# Mutating a minibinder against Sm D2

The target was the eukaryotic small nuclear ribonucleoprotein Sm D2.

Target sequence: MSLLNKPKSEVTPEELQKREEEEFNTGPLSVLTQSVKNNTQVLINCRNNKKLLGRVKAFDRHCNMVLENVTEMWTEVPKSGKGKKKSKPVHKDRYISKMFLRGDSVIVVLRTYSSLASRGL

Starting binder: PPPLEVLIPRDDLSEYFGNAREFRDYFDEIMEFLRRMGLSDGVERLRRVMKRLMREYARNNPDMSEEEREEVEEILRDQ

Modelled complex:
Amino acid sequence: MSLLNKPKSEVTPEELQKREEEEFNTGPLSVLTQSVKNNTQVLINCRNNKKLLGRVKAFDRHCNMVLENVTEMWTEVPKSGKGKKKSKPVHKDRYISKMFLRGDSVIVVLRTYSSLASRGL
Amino acid sequence: PPPLEVLIPRDDLSEYFGNAREFRDYFDEIMEFLRRMGLSDGVERLRRVMKRLMREYARNNPDMSEEEREEVEEILRDQ
């Protein structure tokens, strides 16, 4: 079994790098790779009921990310009213030029070839 | 138009949603956003992803009430 039992310690650094590149190009994380390569937007739906629309500058295998040109979007229900009626949700957003996002906050990442920028909102 | 690409980092969403209705409402909101953006073919792809995850949610919550189980089955059947 000499040819089939090559231990991992015999894998060259070049072979390791190629394997990692293939994983990011063809695996589930390719969504993020394509945002980096093509400067395209992704919509990130987070645990805290916030949506982030922006470009991925960098990421790792745990979906930790550096994002740029981010529009953060969320909905609030006003508390200041004392009425017993349901208050209507208010949509809010803000711009963040650059941010770090923890991967454990990410639920869904969506990418399209269409622009989701100012005209698409 | 190119197909919508979807990444779901975790397969088990039981920690995020208290019941099947919350799960569906979360994905329905995203689908509505996509419709407003003119990405209707992306909605169908996301719906299929949602159904796959709903089946996994049901497997991870064997203690759900009969009422909630019927709601899960209705969600899987109607879409």

Every structure and outcome here was predicted by computer, and none was confirmed by experiment.

## E5M and Y16E

We began with E5M and Y16E, and the candidate underperformed the starting design in silico by a wide margin. The binder's Glu5, on a short strand, had formed a salt bridge and backbone hydrogen bonding with the target's Arg111. Its loop residue Tyr16 had rested against the target's Arg47 and Ile107. The candidate could not be placed reliably, so its new contacts were unknown. Losing either the charge or the aromatic ring could have mattered.

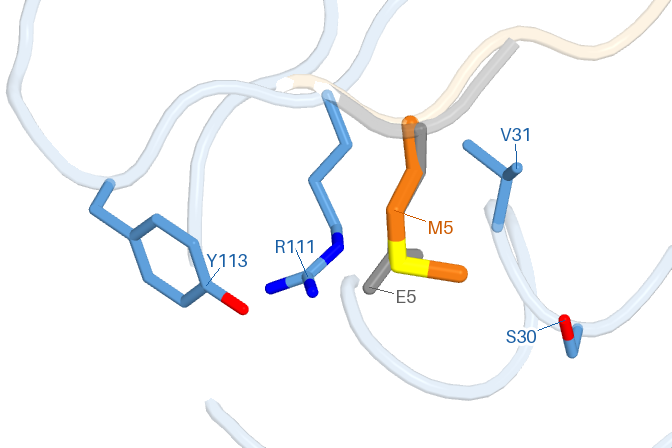
E5M near the target's Val31, Arg111 and Tyr113, with the old side chain in gray, the new one in orange and target residues in blue. Only one of the repeated predictions is pictured each time, with dashes for its possible hydrogen bonds; the description keeps to bonds found in a majority of the models.

## E5D and L7F

E5D with L7F strongly outperformed the starting design in silico. Asp5, though shorter, kept all of glutamate's interactions with the target's Arg111. Along the same binder strand, Phe7 kept leucine's backbone pairing with the target's Val109 and its packing against Pro28, Leu29, Val31 and Val109, while exchanging Leu32 for Cys63. The ring may have filled this hydrophobic patch better, although the two mutations were not separated. Both were carried forward, and this candidate became the parent.

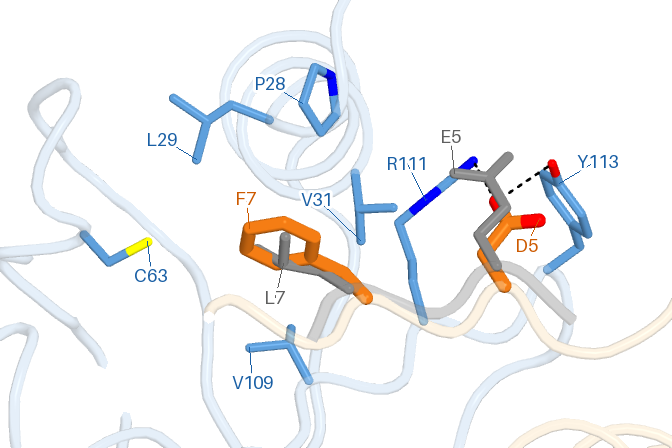
L7F and E5D beside the target's Pro28, Leu29, Val31, Cys63, Val109 and Arg111.

## L13T and Y26N

Next came L13T and Y26N, which underperformed badly in silico. Binder position 13, in a loop, had no lasting target contact as either residue. Tyr26, on the binder's first helix, had hydrogen-bonded to the backbone of the target's Asn45 and Cys46 and packed against Asn45 and Ile107. Asn26 hydrogen-bonded to Asn45 and Asn49 instead, without that packing. The binder's Ile8 also left the target's Val108, and new contacts elsewhere evidently did not compensate.

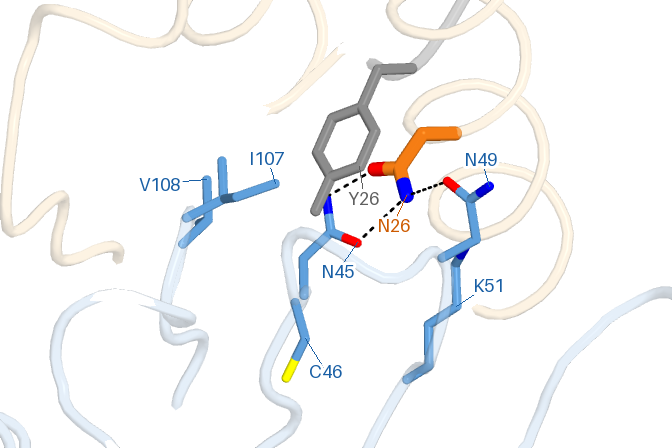
Y26N among the target's Asn45, Cys46, Asn49 and Ile107.

## Y26N and L39M

Paired with L39M, Y26N again underperformed the parent heavily in silico. Asn26 offered only hydrogen bonding to the target's Asn45, while the binder's loop residue 39 moved from the target's Leu116 to Thr112. As in the previous candidate, the binder's Phe17 came up against the target's Ile107. Two losses sharing Y26N suggested that a small amide could not replace tyrosine's combination of ring and hydroxyl. The parent stayed.

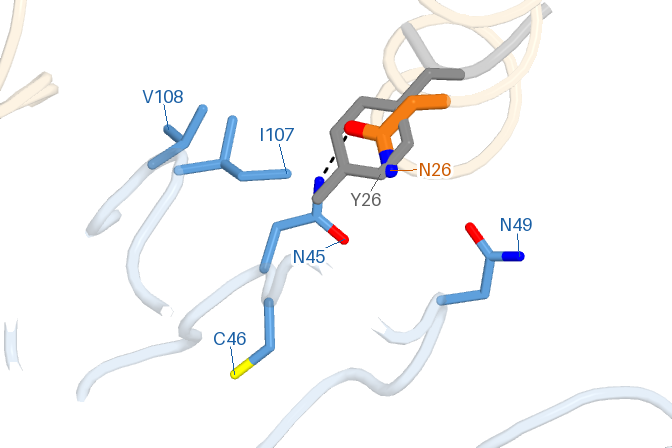
Y26N with the target's Asn45, Cys46, Asn49, Ile107 and Val108.

## R10K and L13N

A large drop followed R10K and L13N, which underperformed in silico and yielded no dependable complex. In the parent, the binder's loop residue Arg10 had leaned on the target's Asp104, while Leu13 made no consistent contact. Lysine kept the positive charge, so arginine's broad, flat tip may have been important. Alternatively, a polar residue at 13 may have unsettled the loop.

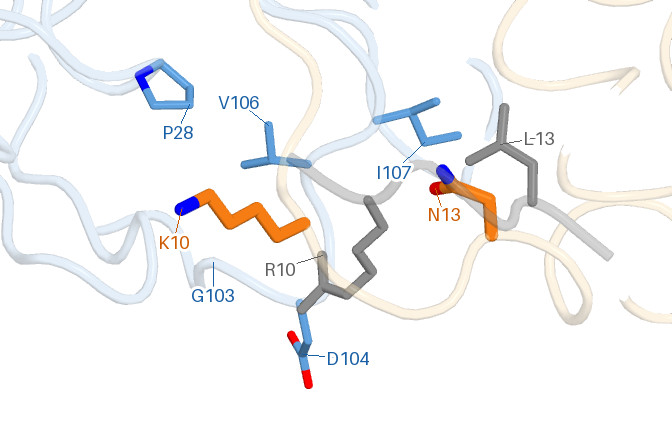
R10K and L13N near the target's Gly103, Asp104, Val106 and Ile107.

## I8F and L34I

The candidate carrying I8F and L34I also underperformed sharply in silico. Ile8, just past the binder's strand, had touched the target's Val108, and Leu34, on the first helix, had touched the target's Leu110. Both replacements were hydrophobic, yet the binder's position became uncertain. Shape was a plausible cause: phenylalanine is bulkier, and isoleucine branches closer to the backbone than leucine does.

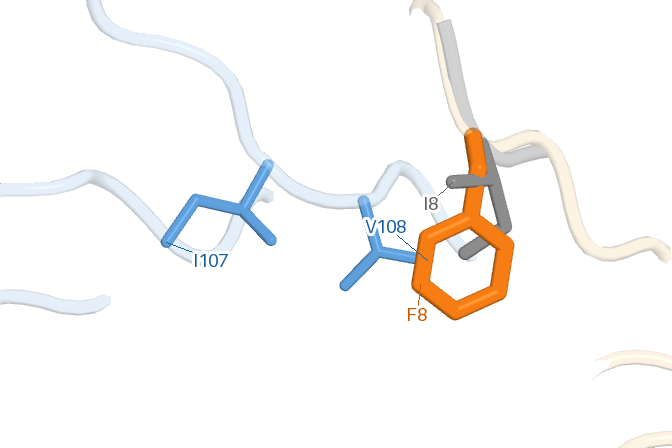
I8F beside the target's Ile107 and Val108.

## P2V and D5I

With P2V and D5I, the design underperformed in silico by a long way, and no trustworthy arrangement emerged. Pro2, near the binder's N-terminus, had lain against the target's Tyr113, and valine lacks its rigid ring. Isoleucine at 5 could not replace the salt bridge to the target's Arg111. That echoed the E5M candidate, though here too a second mutation clouded the cause.

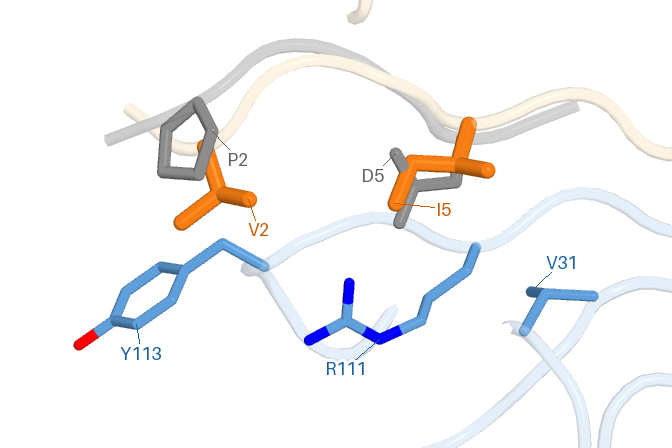
D5I and P2V near the target's Val31, Arg111 and Tyr113.

## L4D and R10S

L4D and R10S together greatly underperformed the parent in silico. The binder's Leu4, just before the strand, had nestled against the target's Leu110 and Thr112, whereas Asp4 hydrogen-bonded to the target's Ser30. Ser10 lost arginine's contact with the target's Asp104. The binder's Pro2 and Asp5 also gave up their packing against Tyr113 and Arg111, respectively. Putting a charge in place of a hydrophobic anchor may have loosened this whole segment.

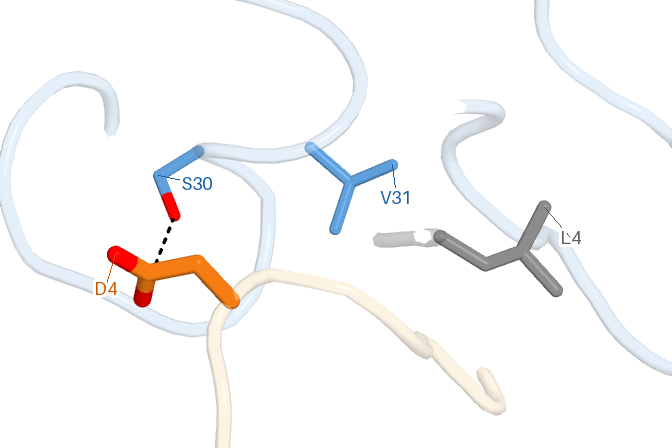
L4D near the target's Ser30 and Val31, with the old binder laid onto the new pose.

## D5N and L13V

We then saw D5N with L13V underperform severely in silico, without a credible bound structure. Asparagine is about the size of aspartate but neutral, so it could not form the salt bridge with the target's Arg111. That pointed toward charge as the useful property at binder position 5. However, Leu13 had also changed, and despite lacking a stable target contact it might have supported the binder's fold.

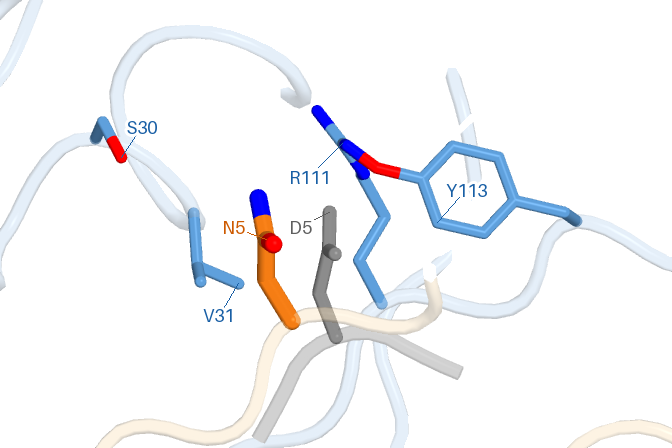
D5N with the target's Ser30, Val31, Arg111 and Tyr113.

## Y16T and L53F

Y16T with L53F outperformed the parent in silico. The binder's Tyr16 had packed against the target's Arg47 and Ile107, which Thr16 only grazed. Position 53, on the binder's second helix, had no regular target contact before or after. Meanwhile, the binder's Arg10 traded packing on the target's Asp104 for a hydrogen bond to its backbone, though it also sat near the like-charged Arg47.

Perhaps the loop settled differently, or Phe53 helped the fold, but the contacts did not clearly explain the gain. Both mutations entered the new parent.

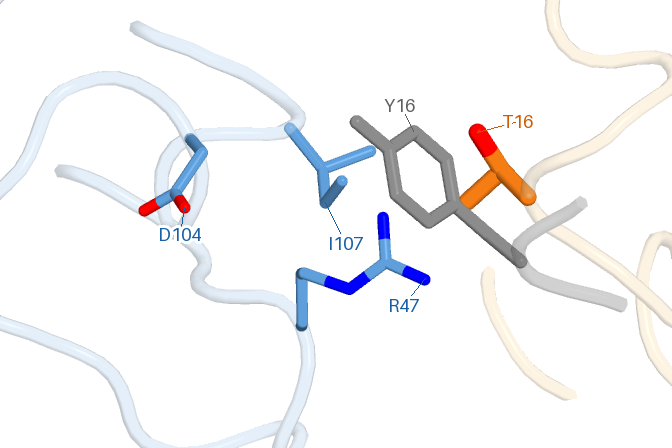
Y16T near the target's Arg47, Asp104 and Ile107.

## R10K and L34A

Against this parent, R10K and L34A underperformed drastically in silico. The binder's Arg10 had been hydrogen-bonding to the backbone of the target's Asp104, and Leu34 had reached the target's Leu110. The model could not settle on a placement for the candidate. Alanine was probably too short for that hydrophobic contact, and lysine may have been a poor stand-in for arginine, but their effects could not be separated.

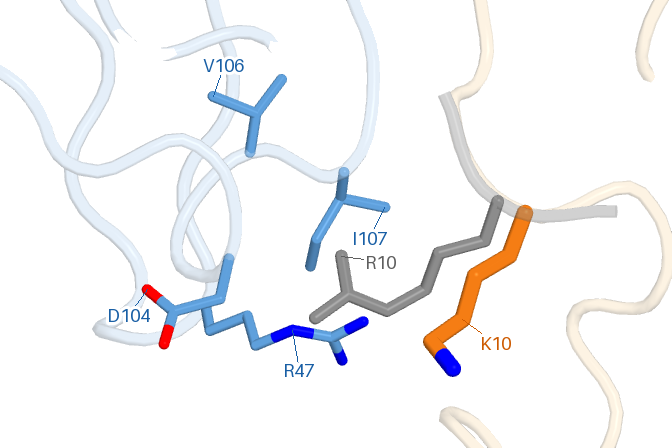
R10K near the target's Arg47, Asp104, Val106 and Ile107.

## I30L and L46I

I30L and L46I roughly matched the parent in silico. On the binder's first helix, Leu30 met the target's Asn45 and Val108 just as isoleucine had. On the second helix, Leu46 had only brushed the target's Val108, while Ile46 packed against Leu110. The binder's Arg36 gained contact with the target's His91, and its Tyr26 lost packing on Asn45. These similarly sized hydrophobic swaps appeared tolerable, but neither was kept.

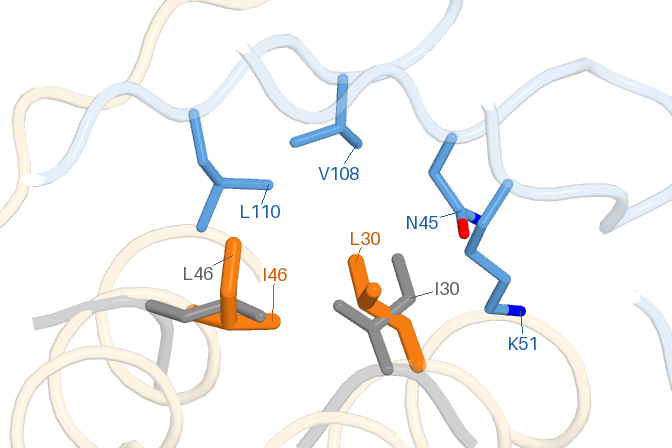
I30L and L46I near the target's Asn45, Lys51, Val108 and Leu110.

## D5W and F33V

For D5W and F33V, the result was marked underperformance in silico, with the docking left unresolved. Tryptophan removed the acidic partner of the target's Arg111. Phe33, on the binder's first helix, had spanned the target's Leu43, Lys51, Met73 and Leu121, a surface that valine was probably too small to cover. Either change could have accounted for the loss.

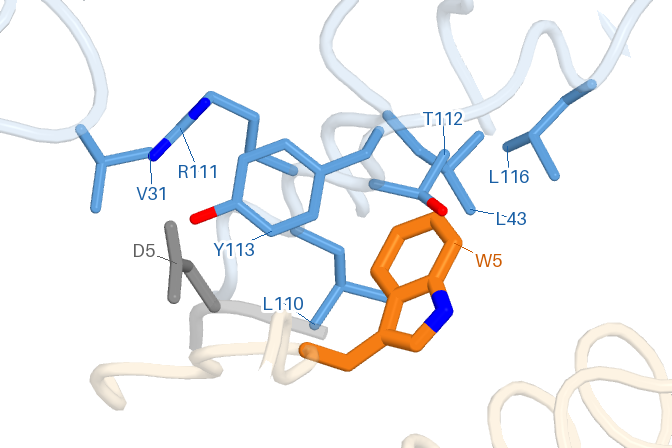
D5W near the target's Val31, Arg111 and Tyr113, with the variant laid onto the earlier design's pose.

## I8V and L39Q

The combination of I8V and L39Q performed about level with the parent in silico. The binder's smaller Val8 only skimmed the target's Ile107 and Val108, and its Ile30 also lost contact with Val108. Gln39 preserved leucine's packing against the target's Leu116 and added a hydrogen bond to Ser115. Those gains and losses may have cancelled, or all may have been minor. The parent was retained.

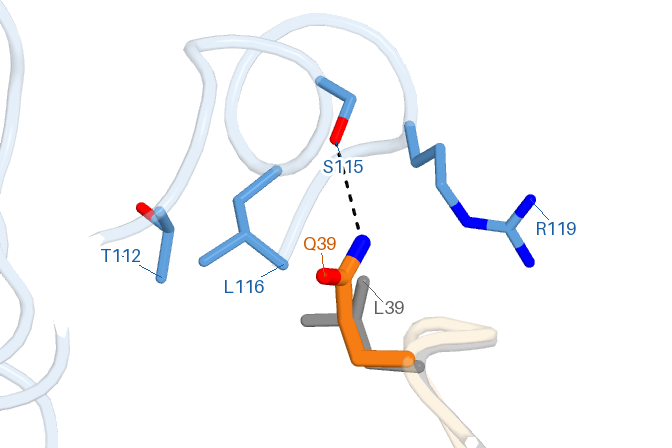
L39Q beside the target's Thr112, Ser115, Leu116 and Arg119.

## F7L and I8L

F7L with I8L underperformed far below the parent in silico and gave no reliable binding mode. Reverting to leucine removed the binder's ring from the target's patch around Pro28, Cys63 and Val109, while I8L altered the branching next to the target's Val108. The result fitted a preference for Phe7. Still, the starting design had docked with Leu7, so the change at 8 may well have contributed.

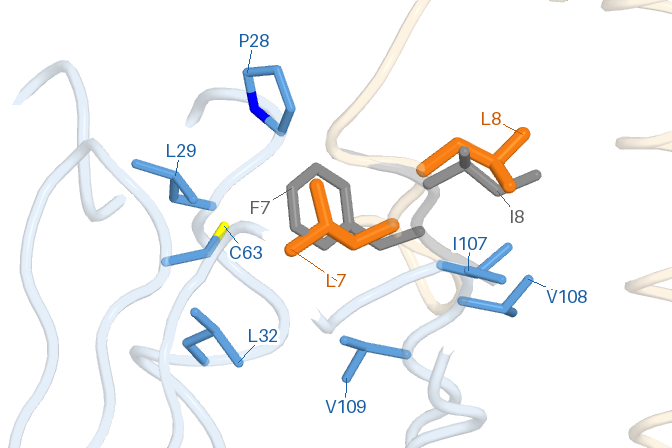
F7L and I8L among the target's Pro28, Leu29, Leu32, Cys63, Val108 and Val109.

## L4E and I8V

L4E and I8V underperformed in silico to a large degree, leaving the complex ill-defined. Since I8V had been tolerated alongside L39Q, suspicion fell mainly on L4E. As with L4D, an acid replaced the binder leucine that had covered the target's Leu110 and Thr112, probably a poor fit for that largely nonpolar spot.

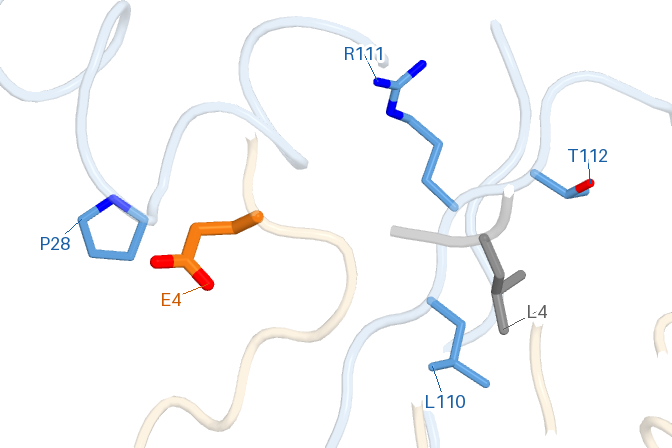
L4E near the target's Leu110, Arg111 and Thr112, with the variant laid onto the earlier design's pose.

## What Sm D2 wanted from a binder

The best design carried E5D, L7F, Y16T and L53F. It far outperformed the starting design in silico, with a confidently predicted interface.

Final binder: PPPLDVFIPRDDLSETFGNAREFRDYFDEIMEFLRRMGLSDGVERLRRVMKRFMREYARNNPDMSEEEREEVEEILRDQ

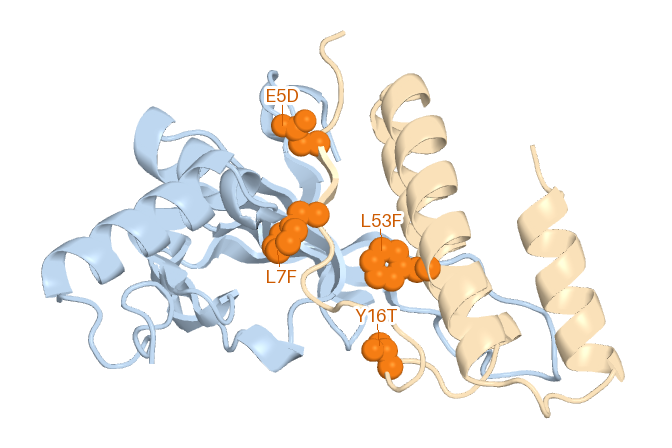
The whole final complex, with the target in pale blue, the binder in pale orange and the side chains that differ from the start as orange spheres.

The predictions favored a short binder strand paired with the target's backbone at Val109 and Arg111. It carried an acid at position 5 for Arg111 and phenylalanine at 7 for the patch formed by Pro28, Leu29, Val31, Cys63 and Val109. Around these, the binder's Leu4 and Val6 covered the target's Leu110, Ile8 met Val108, and Arg10 reached the backbone of Asp104.

On the binder's first helix, the predictions favored Tyr26 for both packing and hydrogen bonding around the target's Asn45, Phe33 for the surface around Leu43 and Met73, and Leu34 for Leu110. The binder's Glu29, never varied, formed a salt bridge with the target's Lys51. There was apparently room for similar hydrophobic residues at binder positions 30 and 46, valine at 8, threonine at 16 and glutamine at 39.

Because mutations always came in pairs, the warnings remained inferences. The predictions argued most consistently against an uncharged residue at binder position 5, an acid at 4 and asparagine at 26. More tentatively, they discouraged replacing Arg10, Leu13 or Leu34, shrinking Phe7 or Phe33, and putting leucine or phenylalanine at 8.